The target is adenosylmethionine decarboxylase from Actinomyces, an enzyme of polyamine synthesis. The binder is a nanobody of 115 residues.

Target sequence: MRAGICSVTYGFHGAQHDRLNDPGLVHAALVEAAASAGLTAVASTHHAFEPQGLSAVVLLSESHIAAHTWPETGRAYVTLTSCKAMSRRAIEALGEQLAARLGASGVESRAVSLSEEGPR

Starting nanobody: QVQLVESGGGLVQAGGSLRLSCAASGFTIRLALLAWYRQAPGKEREWVAAIDSSGGSTKYADSVKGRFTISRDNAKNTVYLQMNSLKPEDTAVYYCYVVQQRPYWGQGTQVTVSA

Predicted structure:
Amino acid sequence: MRAGICSVTYGFHGAQHDRLNDPGLVHAALVEAAASAGLTAVASTHHAFEPQGLSAVVLLSESHIAAHTWPETGRAYVTLTSCKAMSRRAIEALGEQLAARLGASGVESRAVSLSEEGPR
Amino acid sequence: QVQLVESGGGLVQAGGSLRLSCAASGFTIRLALLAWYRQAPGKEREWVAAIDSSGGSTKYADSVKGRFTISRDNAKNTVYLQMNSLKPEDTAVYYCYVVQQRPYWGQGTQVTVSA
Repeated sequence: MRAGICSVTYGFHGAQHDRLNDPGLVHAALVEAAASAGLTAVASTHHAFEPQGLSAVVLLSESHIAAHTWPETGRAYVTLTSCKAMSRRAIEALGEQLAARLGASGVESRAVSLSEEGPR
Repeated sequence: QVQLVESGGGLVQAGGSLRLSCAASGFTIRLALLAWYRQAPGKEREWVAAIDSSGGSTKYADSVKGRFTISRDNAKNTVYLQMNSLKPEDTAVYYCYVVQQRPYWGQGTQVTVSA
């Protein structure tokens, strides 16, 4: 039962302009994704860009999930850091869930895990 | 039993002002993202304004920038929308929206702006 960190970066393409520029929808997508990963949302913030786009961060009990959107190109990136191990299947399923919420036609992901090797 | 209750809607002439309020119960808004959405007859619901948990970061739809101001009062568990320089195009049902562990919606308040 060792503590560990898994960070996943998702890249989305072909996402819908109006969804990527909708702060409520983006924040809901992040909170729902965290809940699907068994994580609890605590607080949130965002920064709006001119003329469009946003950066959103949801602080979780022990980690975070964040999004950065470019409505003008239909791209978004989401990073999730989790204190829980995630299988490749769970990582992919979460990416598909996020893609559906953002209206993206495609998603790719890369994950990094740091665990198992206790400190000296 | 989260409840969001909007108030402050009504009929106003173009150029006028209204202040909408949304009182939350069943949870505290202190850590949540708060927003207002609106839905005009025959149209999809659209976002209007959003404010983060700290109150320091806001975002507005282009159609309302410079005219509308969102704010929050955590002590009163309430979010507000000050609407100035109202136009007939602002006529809609306005919904309070909260994202905490999941999204929650109010029942809506009608705003009607006459020419």

The site spans a target helix bearing Pro23, Gly24, His27 and Val31, the strand running from Val42 to Ala48, and their surroundings. Residues are numbered sequentially along each chain, not by an antibody scheme, and all mutations are in the binder. The structures and outcomes here are computed predictions, and real binding may differ.

Problem: Tyr97, in CDR3, rests on target Gly24 and hydrogen-bonds to its backbone. A colleague thinks Tyr97Trp will be predicted to bind more poorly than the starting design. Is that true?

Solution: Yes, far more poorly, with no reliable pose predicted. Tryptophan is larger and lacks the hydroxyl, so it probably cannot reproduce tyrosine's close fit against the helix backbone.

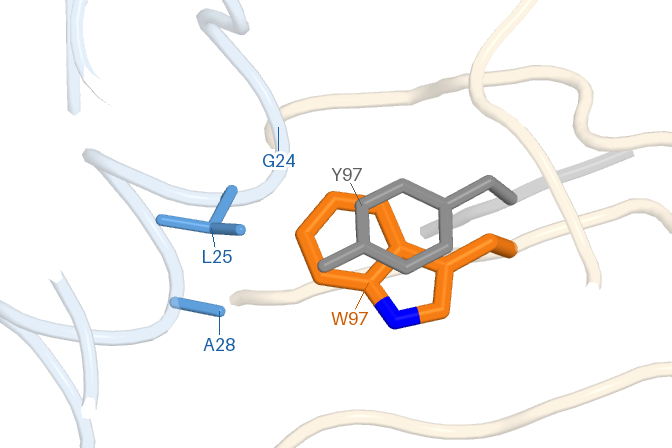
Tyr97Trp beside target Gly24, Leu25 and Ala28, with the old side chain gray, the new one orange and target residues blue. Throughout, dashed lines are the polar contacts of just the one model drawn; a bond that most other predictions lack is treated as absent in the text.

Problem: Leu33, in CDR1, lies against target His27, while Gln101, in CDR3, grazes target Val31, Thr40 and Ala41. Is Leu33Phe/Gln101Thr expected to increase affinity?

Solution: No, little change is expected. Phe33 additionally reaches target Pro23 and Gly24, and Thr101 stays peripheral. Binder Lys59 loses target Asn21 and binder Val99 loses target His27, which may offset the gain.

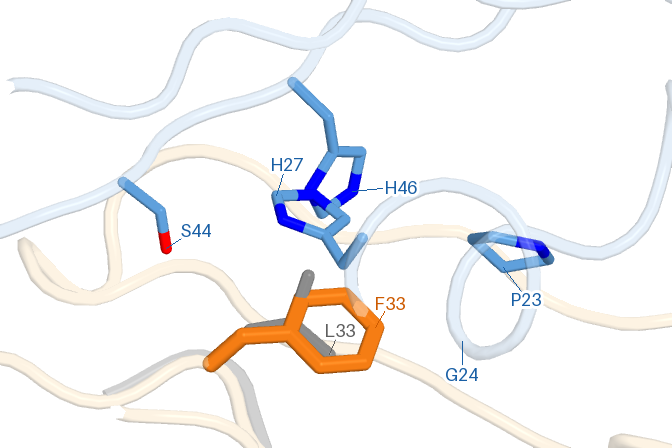
Leu33Phe with target Pro23, Gly24, His27, Ser44 and His46.

Problem: In CDR2, Ala50 sits against target Pro23, and Ser53 hydrogen-bonds to the backbone of target Ser44. Does Ala50Leu/Ser53Pro enhance predicted binding?

Solution: No, it is greatly diminished, and the complex cannot be modelled with confidence. Leucine may crowd Pro23, and proline cannot donate a hydrogen bond; either could be responsible.

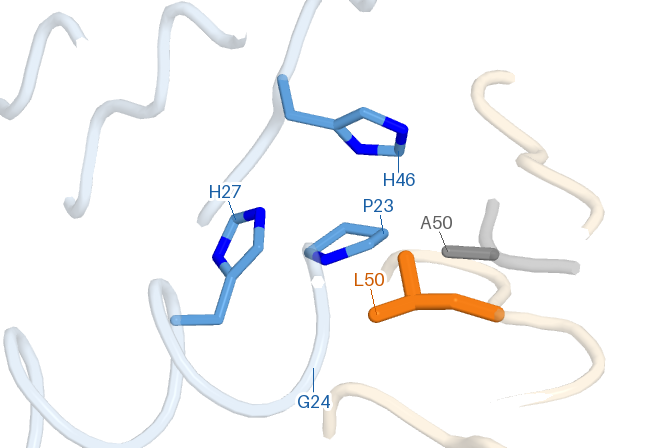
Ala50Leu with target Pro23, Gly24, His27 and His46.

Problem: Ala32, in CDR1, brushes target Ser44, and Ser57, in CDR2, hydrogen-bonds to the backbone of target His46. Ala32Val/Ser57Glu: keep or toss?

Solution: Toss. Predicted binding is far worse, with no dependable pose. A long, charged glutamate may suit the strand's edge poorly, or valine may disturb CDR1.

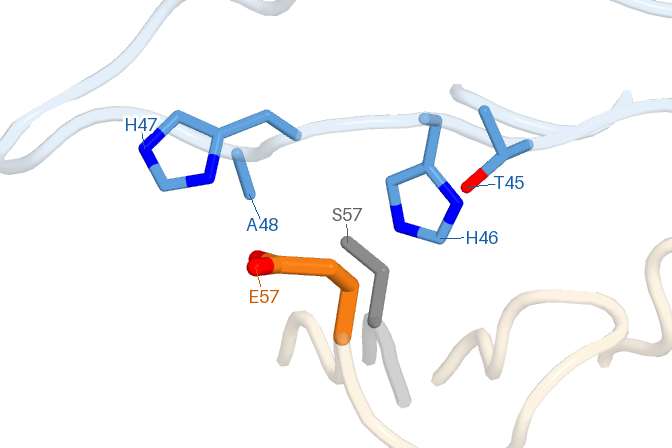
Ser57Glu with target Thr45, His46, His47 and Ala48.

Problem: Lys59, in CDR2, hydrogen-bonds to target Asn21 and lies against it, Pro23 and Ala48. Tyr97 holds target Gly24. Is Lys59Arg/Tyr97Val, as a colleague suspects, predicted to bind more poorly than the starting design?

Solution: Yes, much more poorly, and no convincing pose emerges. Valine, like tryptophan, removes the tyrosine hydroxyl, which may be explanation enough, though the bulkier arginine could contribute.

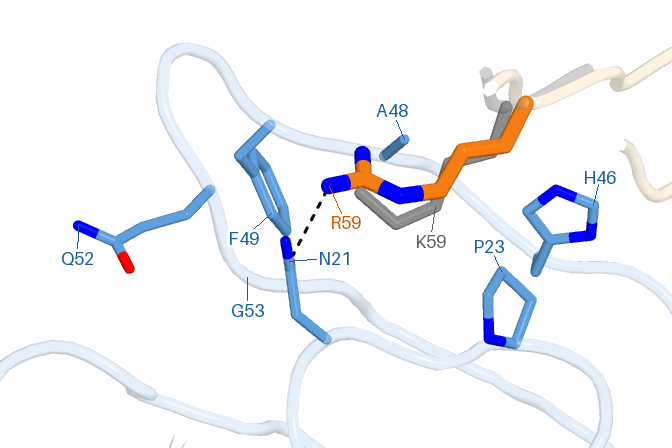
Lys59Arg with target Asn21, Pro23, His46, Ala48, Phe49, Gln52 and Gly53.

Problem: Ser53 hydrogen-bonds to the target strand's backbone at Ser44. Is Ser53Asp expected to raise affinity?

Solution: No, a large decrease is expected, and the pose becomes uncertain. Serine's hydroxyl can donate a hydrogen bond, whereas charged aspartate only accepts. Since the proline variant also fares badly, a small donor seems important here.

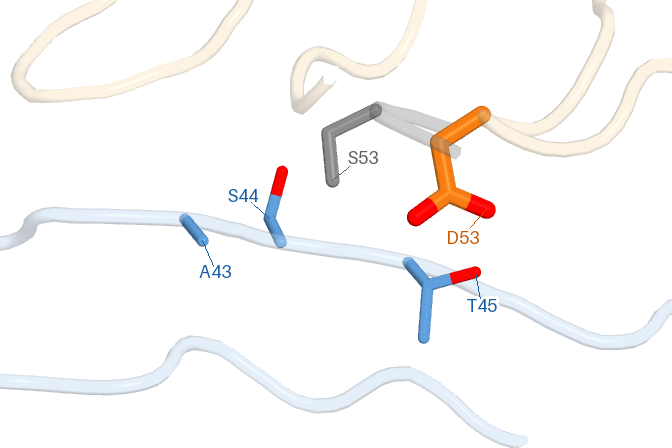
Ser53Asp with target Ala43, Ser44 and Thr45.

Problem: Pro103, in CDR3, only skims target Ala28 and Glu32. Is predicted binding enhanced by Pro103Glu?

Solution: Yes, it is enhanced. Glu103 forms a salt bridge with target Arg101, which apparently outweighs the like charge of nearby target Glu32. This variant becomes the best design so far, and Glu103 is carried forward.

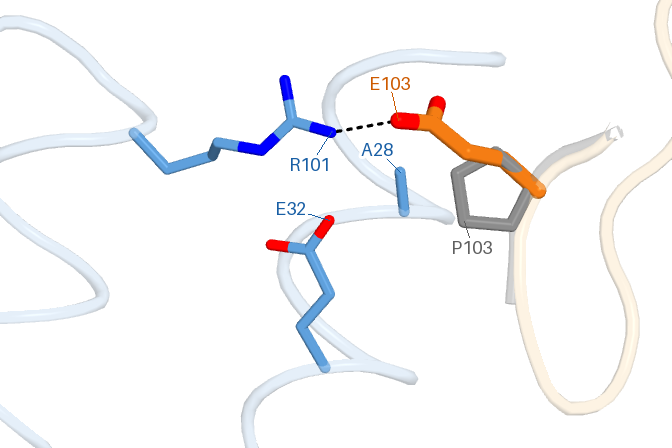
Pro103Glu with target Ala28, Glu32 and Arg101.

Problem: Ala50 touches target Pro23, and its CDR2 neighbor Ile51 has marginal contact with target His46. Should Ala50Ser/Ile51Leu be kept or tossed?

Solution: Tossed, as modelled binding is far weaker. Ser50 trades Pro23 for a hydrogen bond to target His46, and Leu51 remains marginal. Binder Leu31, Trp47 and Lys59 each lose some contact, suggesting that the altered CDR2 seats less well, though neither mutation is isolated.

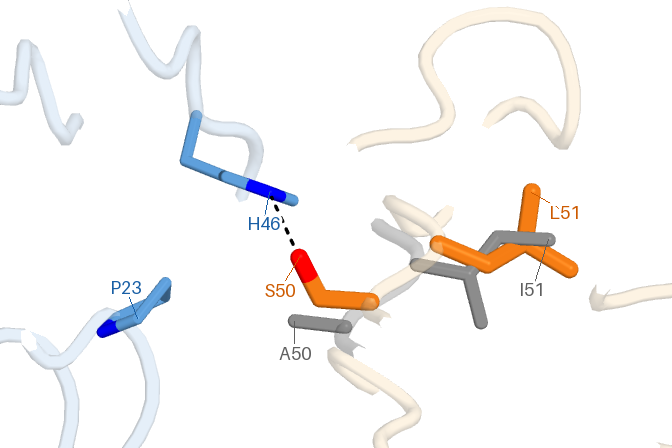
Ala50Ser and Ile51Leu with target Pro23 and His46.

Problem: Leu33 leans on target His27, and Thr58, in CDR2, grazes target His46 and Ala48. A colleague expects Leu33Ile/Thr58Ile to bind more poorly than the best design so far. Do the predictions agree?

Solution: They do. Ile33 keeps His27 and adds target Ser44, while Ile58 has no consistent contact with the target. These small differences do not clearly explain the decline.

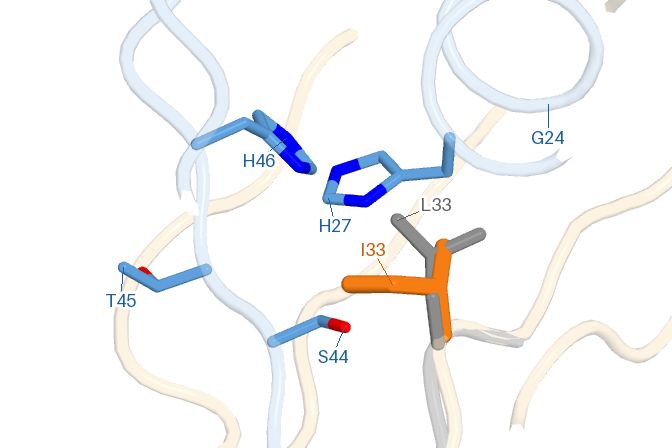
Leu33Ile with target Gly24, His27, Ser44, Thr45 and His46.

Problem: Leu31, in CDR1, rests on target Val42 and Ala43, and Gln101 brushes target Val31, Thr40 and Ala41. Is an increase in affinity expected from Leu31Phe/Gln101Asp?

Solution: No, a decrease is expected. Phe31 leaves Val42 and Ala43 and only skims target Ser44 and Thr45, while Asp101 touches little. The ring may be too bulky beside the strand, but the new charge could also matter.

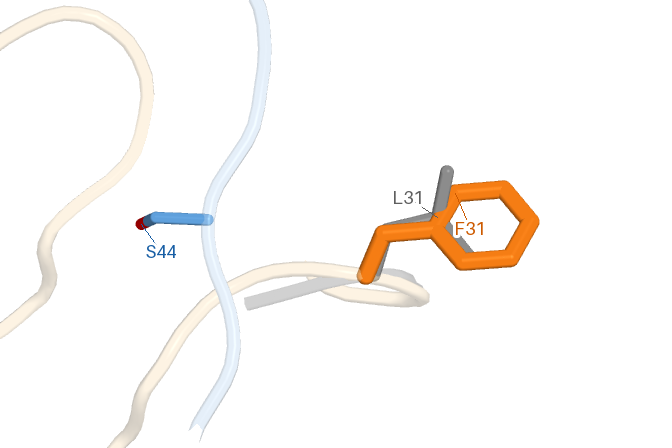
Leu31Phe near target Ser44, with the old binder laid onto the new pose.

Problem: Leu31 covers target Val42 and Ala43. Lys59 now hydrogen-bonds to target Asn21 and lies along target Pro23, Ala48 and Leu54. Does Leu31Met/Lys59Glu enhance modelled binding?

Solution: No, it is diminished. Met31 retains only Val42. Glu59 shifts to target His46 and Ala48, hydrogen-bonding to the latter's backbone. A negative charge may be unwelcome on a face that includes target Asp22 and Glu50, though methionine may share the blame.

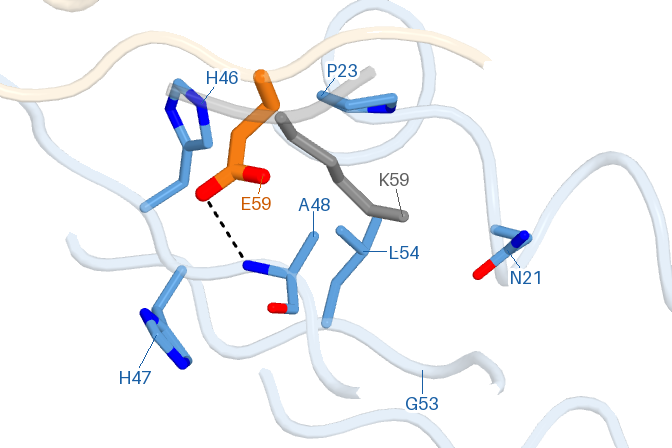
Lys59Glu with target Asn21, Pro23, His46, His47, Ala48, Gly53 and Leu54.

Problem: Gln101 makes only glancing contact with target Val31, Thr40 and Ala41. Gln101Thr on its own: keep or toss?

Solution: Either would do, since predicted binding is about the same. Thr101 still grazes Val31 and Ala41, so this side chain probably contributes little. The best design so far retains glutamine.

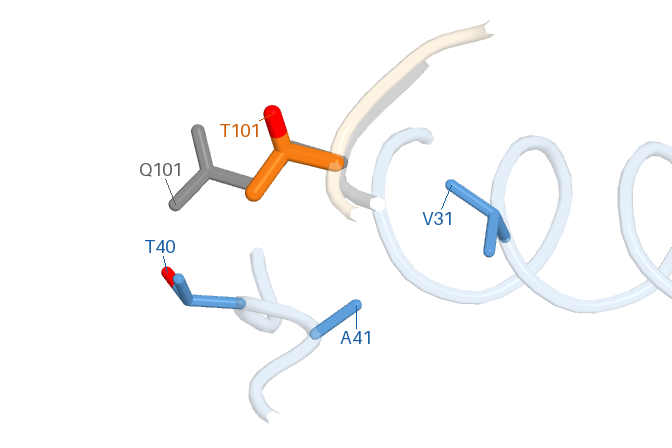
Gln101Thr with target Val31, Thr40 and Ala41.

Problem: Leu33 contacts target His27, while Ser57 lies against target His46 and hydrogen-bonds to its backbone. Is a colleague correct that Leu33Phe/Ser57Asn is predicted to bind more poorly than the best design so far?

Solution: No, it is predicted to bind more strongly, and both mutations are carried forward. Phe33 spans target Pro23, Gly24, His27 and His46, bridging helix and strand. Asn57 hydrogen-bonds to target Thr45 and, through its own backbone, to His46, although binder Gln100 loses a hydrogen bond to target Val42. Broader packing and the Thr45 bond may both help, but Phe33 brought no net gain in its earlier pairing and cannot take sole credit.

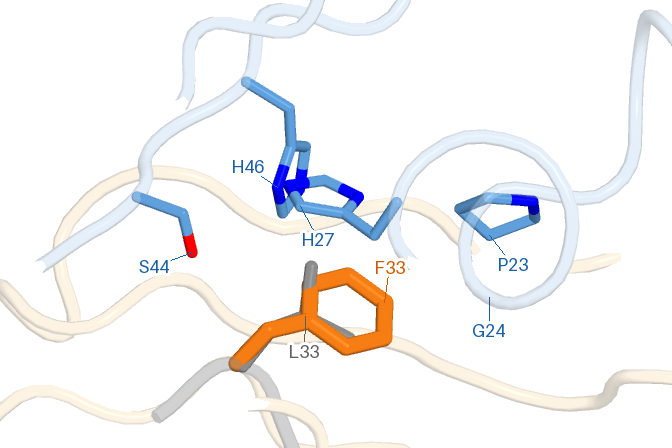
Leu33Phe, from the Leu33Phe/Ser57Asn variant, with target Pro23, Gly24, His27, Ser44 and His46.

Problem: Phe33 lies against target Pro23, Gly24, His27 and His46. Is Phe33Met expected to increase affinity?

Solution: No, essentially no change is expected, and Phe33 stays. Met33 gives up Gly24 and His46 but holds Pro23 and His27, suggesting that hydrophobic reach matters more than an aromatic ring.

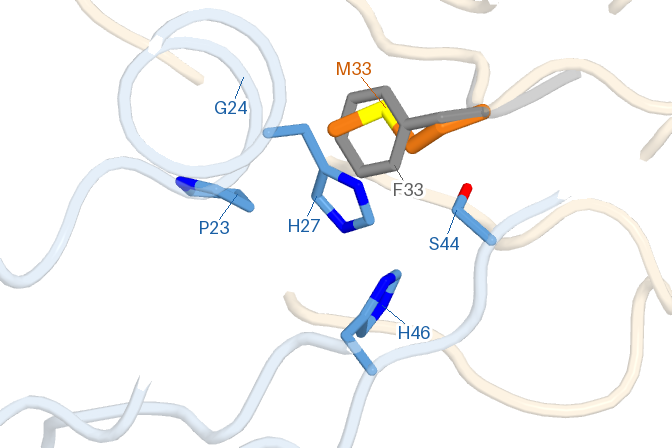
Phe33Met with target Pro23, Gly24, His27, Ser44 and His46.

Problem: Phe33 bridges the target's helix and strand, and Asn57 hydrogen-bonds to target Thr45 and His46. Is predicted binding enhanced by Phe33Leu/Asn57Thr?

Solution: No, it is reduced. Leu33 reaches only target His27, and Thr57 keeps His46 but loses Thr45. Binder Gln100 regains its hydrogen bond to target Val42, apparently without making up for these losses.

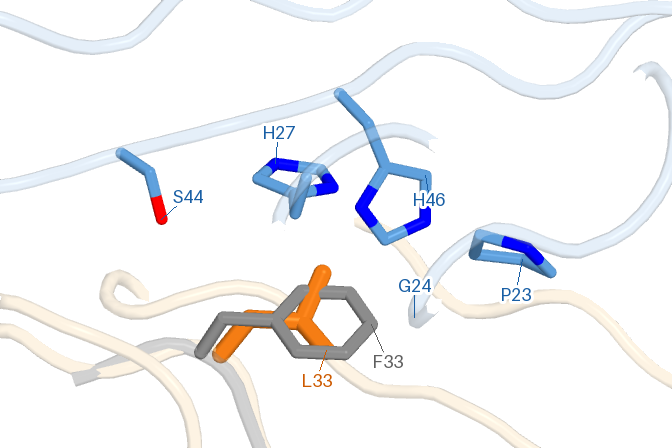
Phe33Leu with target Pro23, Gly24, His27, Ser44 and His46.

Problem: Leu31 sits on target Val42 and Ala43. Lys59 hydrogen-bonds to target Asn21 and lies against it, Pro23, Ala48 and Leu54. Leu31Gly/Lys59Ala: keep or toss?

Solution: Keep both, as predicted binding improves. Gly31 and Ala59 hardly meet the target, and binder Trp47, Ala50 and Asn57 lose some packing. Meanwhile binder Ser53 settles against target Ala43, and binder Val99 against target His27. The contacts alone do not explain the gain, but removing long side chains may let the remaining interface seat better.

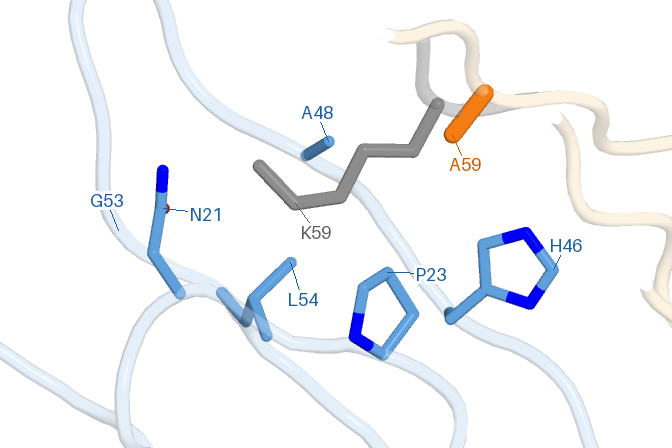
Lys59Ala with target Asn21, Pro23, His46, Ala48, Gly53 and Leu54.

The best design overall is Leu31Gly/Leu33Phe/Ser57Asn/Lys59Ala/Pro103Glu. It is predicted to bind far better than the starting nanobody, with a confidently modelled interface.

Final nanobody: QVQLVESGGGLVQAGGSLRLSCAASGFTIRGAFLAWYRQAPGKEREWVAAIDSSGGNTAYADSVKGRFTISRDNAKNTVYLQMNSLKPEDTAVYYCYVVQQREYWGQGTQVTVSA

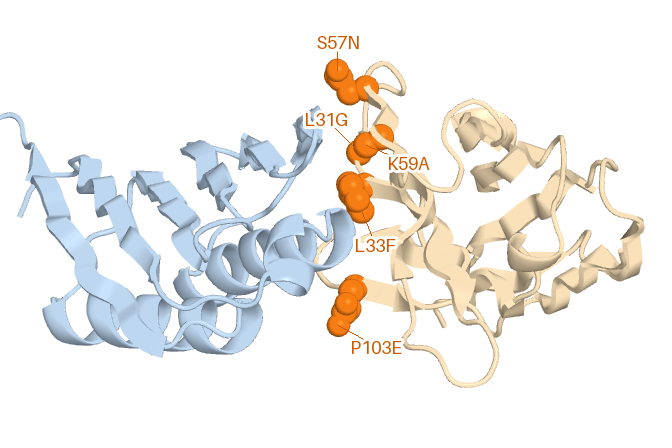
The whole final complex, with the target pale blue, the binder pale orange and side chains that differ from the start as orange spheres.

Along the target's helix, the predictions favor binder Tyr97 against the Gly24 backbone, a far-reaching hydrophobic residue at binder position 33, phenylalanine or methionine, over Pro23 and His27, and glutamate at binder position 103 to pair with target Arg101. Along the strand, they favor short polar side chains: binder Ser53 at target Ser44, and binder Asn57 at target Thr45 and His46.

Several binder residues support the modelled interface but were never varied. Tyr37 hydrogen-bonds to target Asp22 and Gly24, Trp47 rests on target Pro23, Asp52 hydrogen-bonds to target Thr45, Lys65 pairs with target Glu50, and Val99 covers target His27 and Val31.

The predictions also favor small residues at binder positions 31 and 59, though these were only shrunk together, and they accept glutamine or threonine at binder position 101. They argue most clearly against replacing Tyr97 or Ser53. On the weaker evidence of paired mutations, they also discourage changing Ala50, adding bulk at position 31, and placing glutamate at position 57 or 59.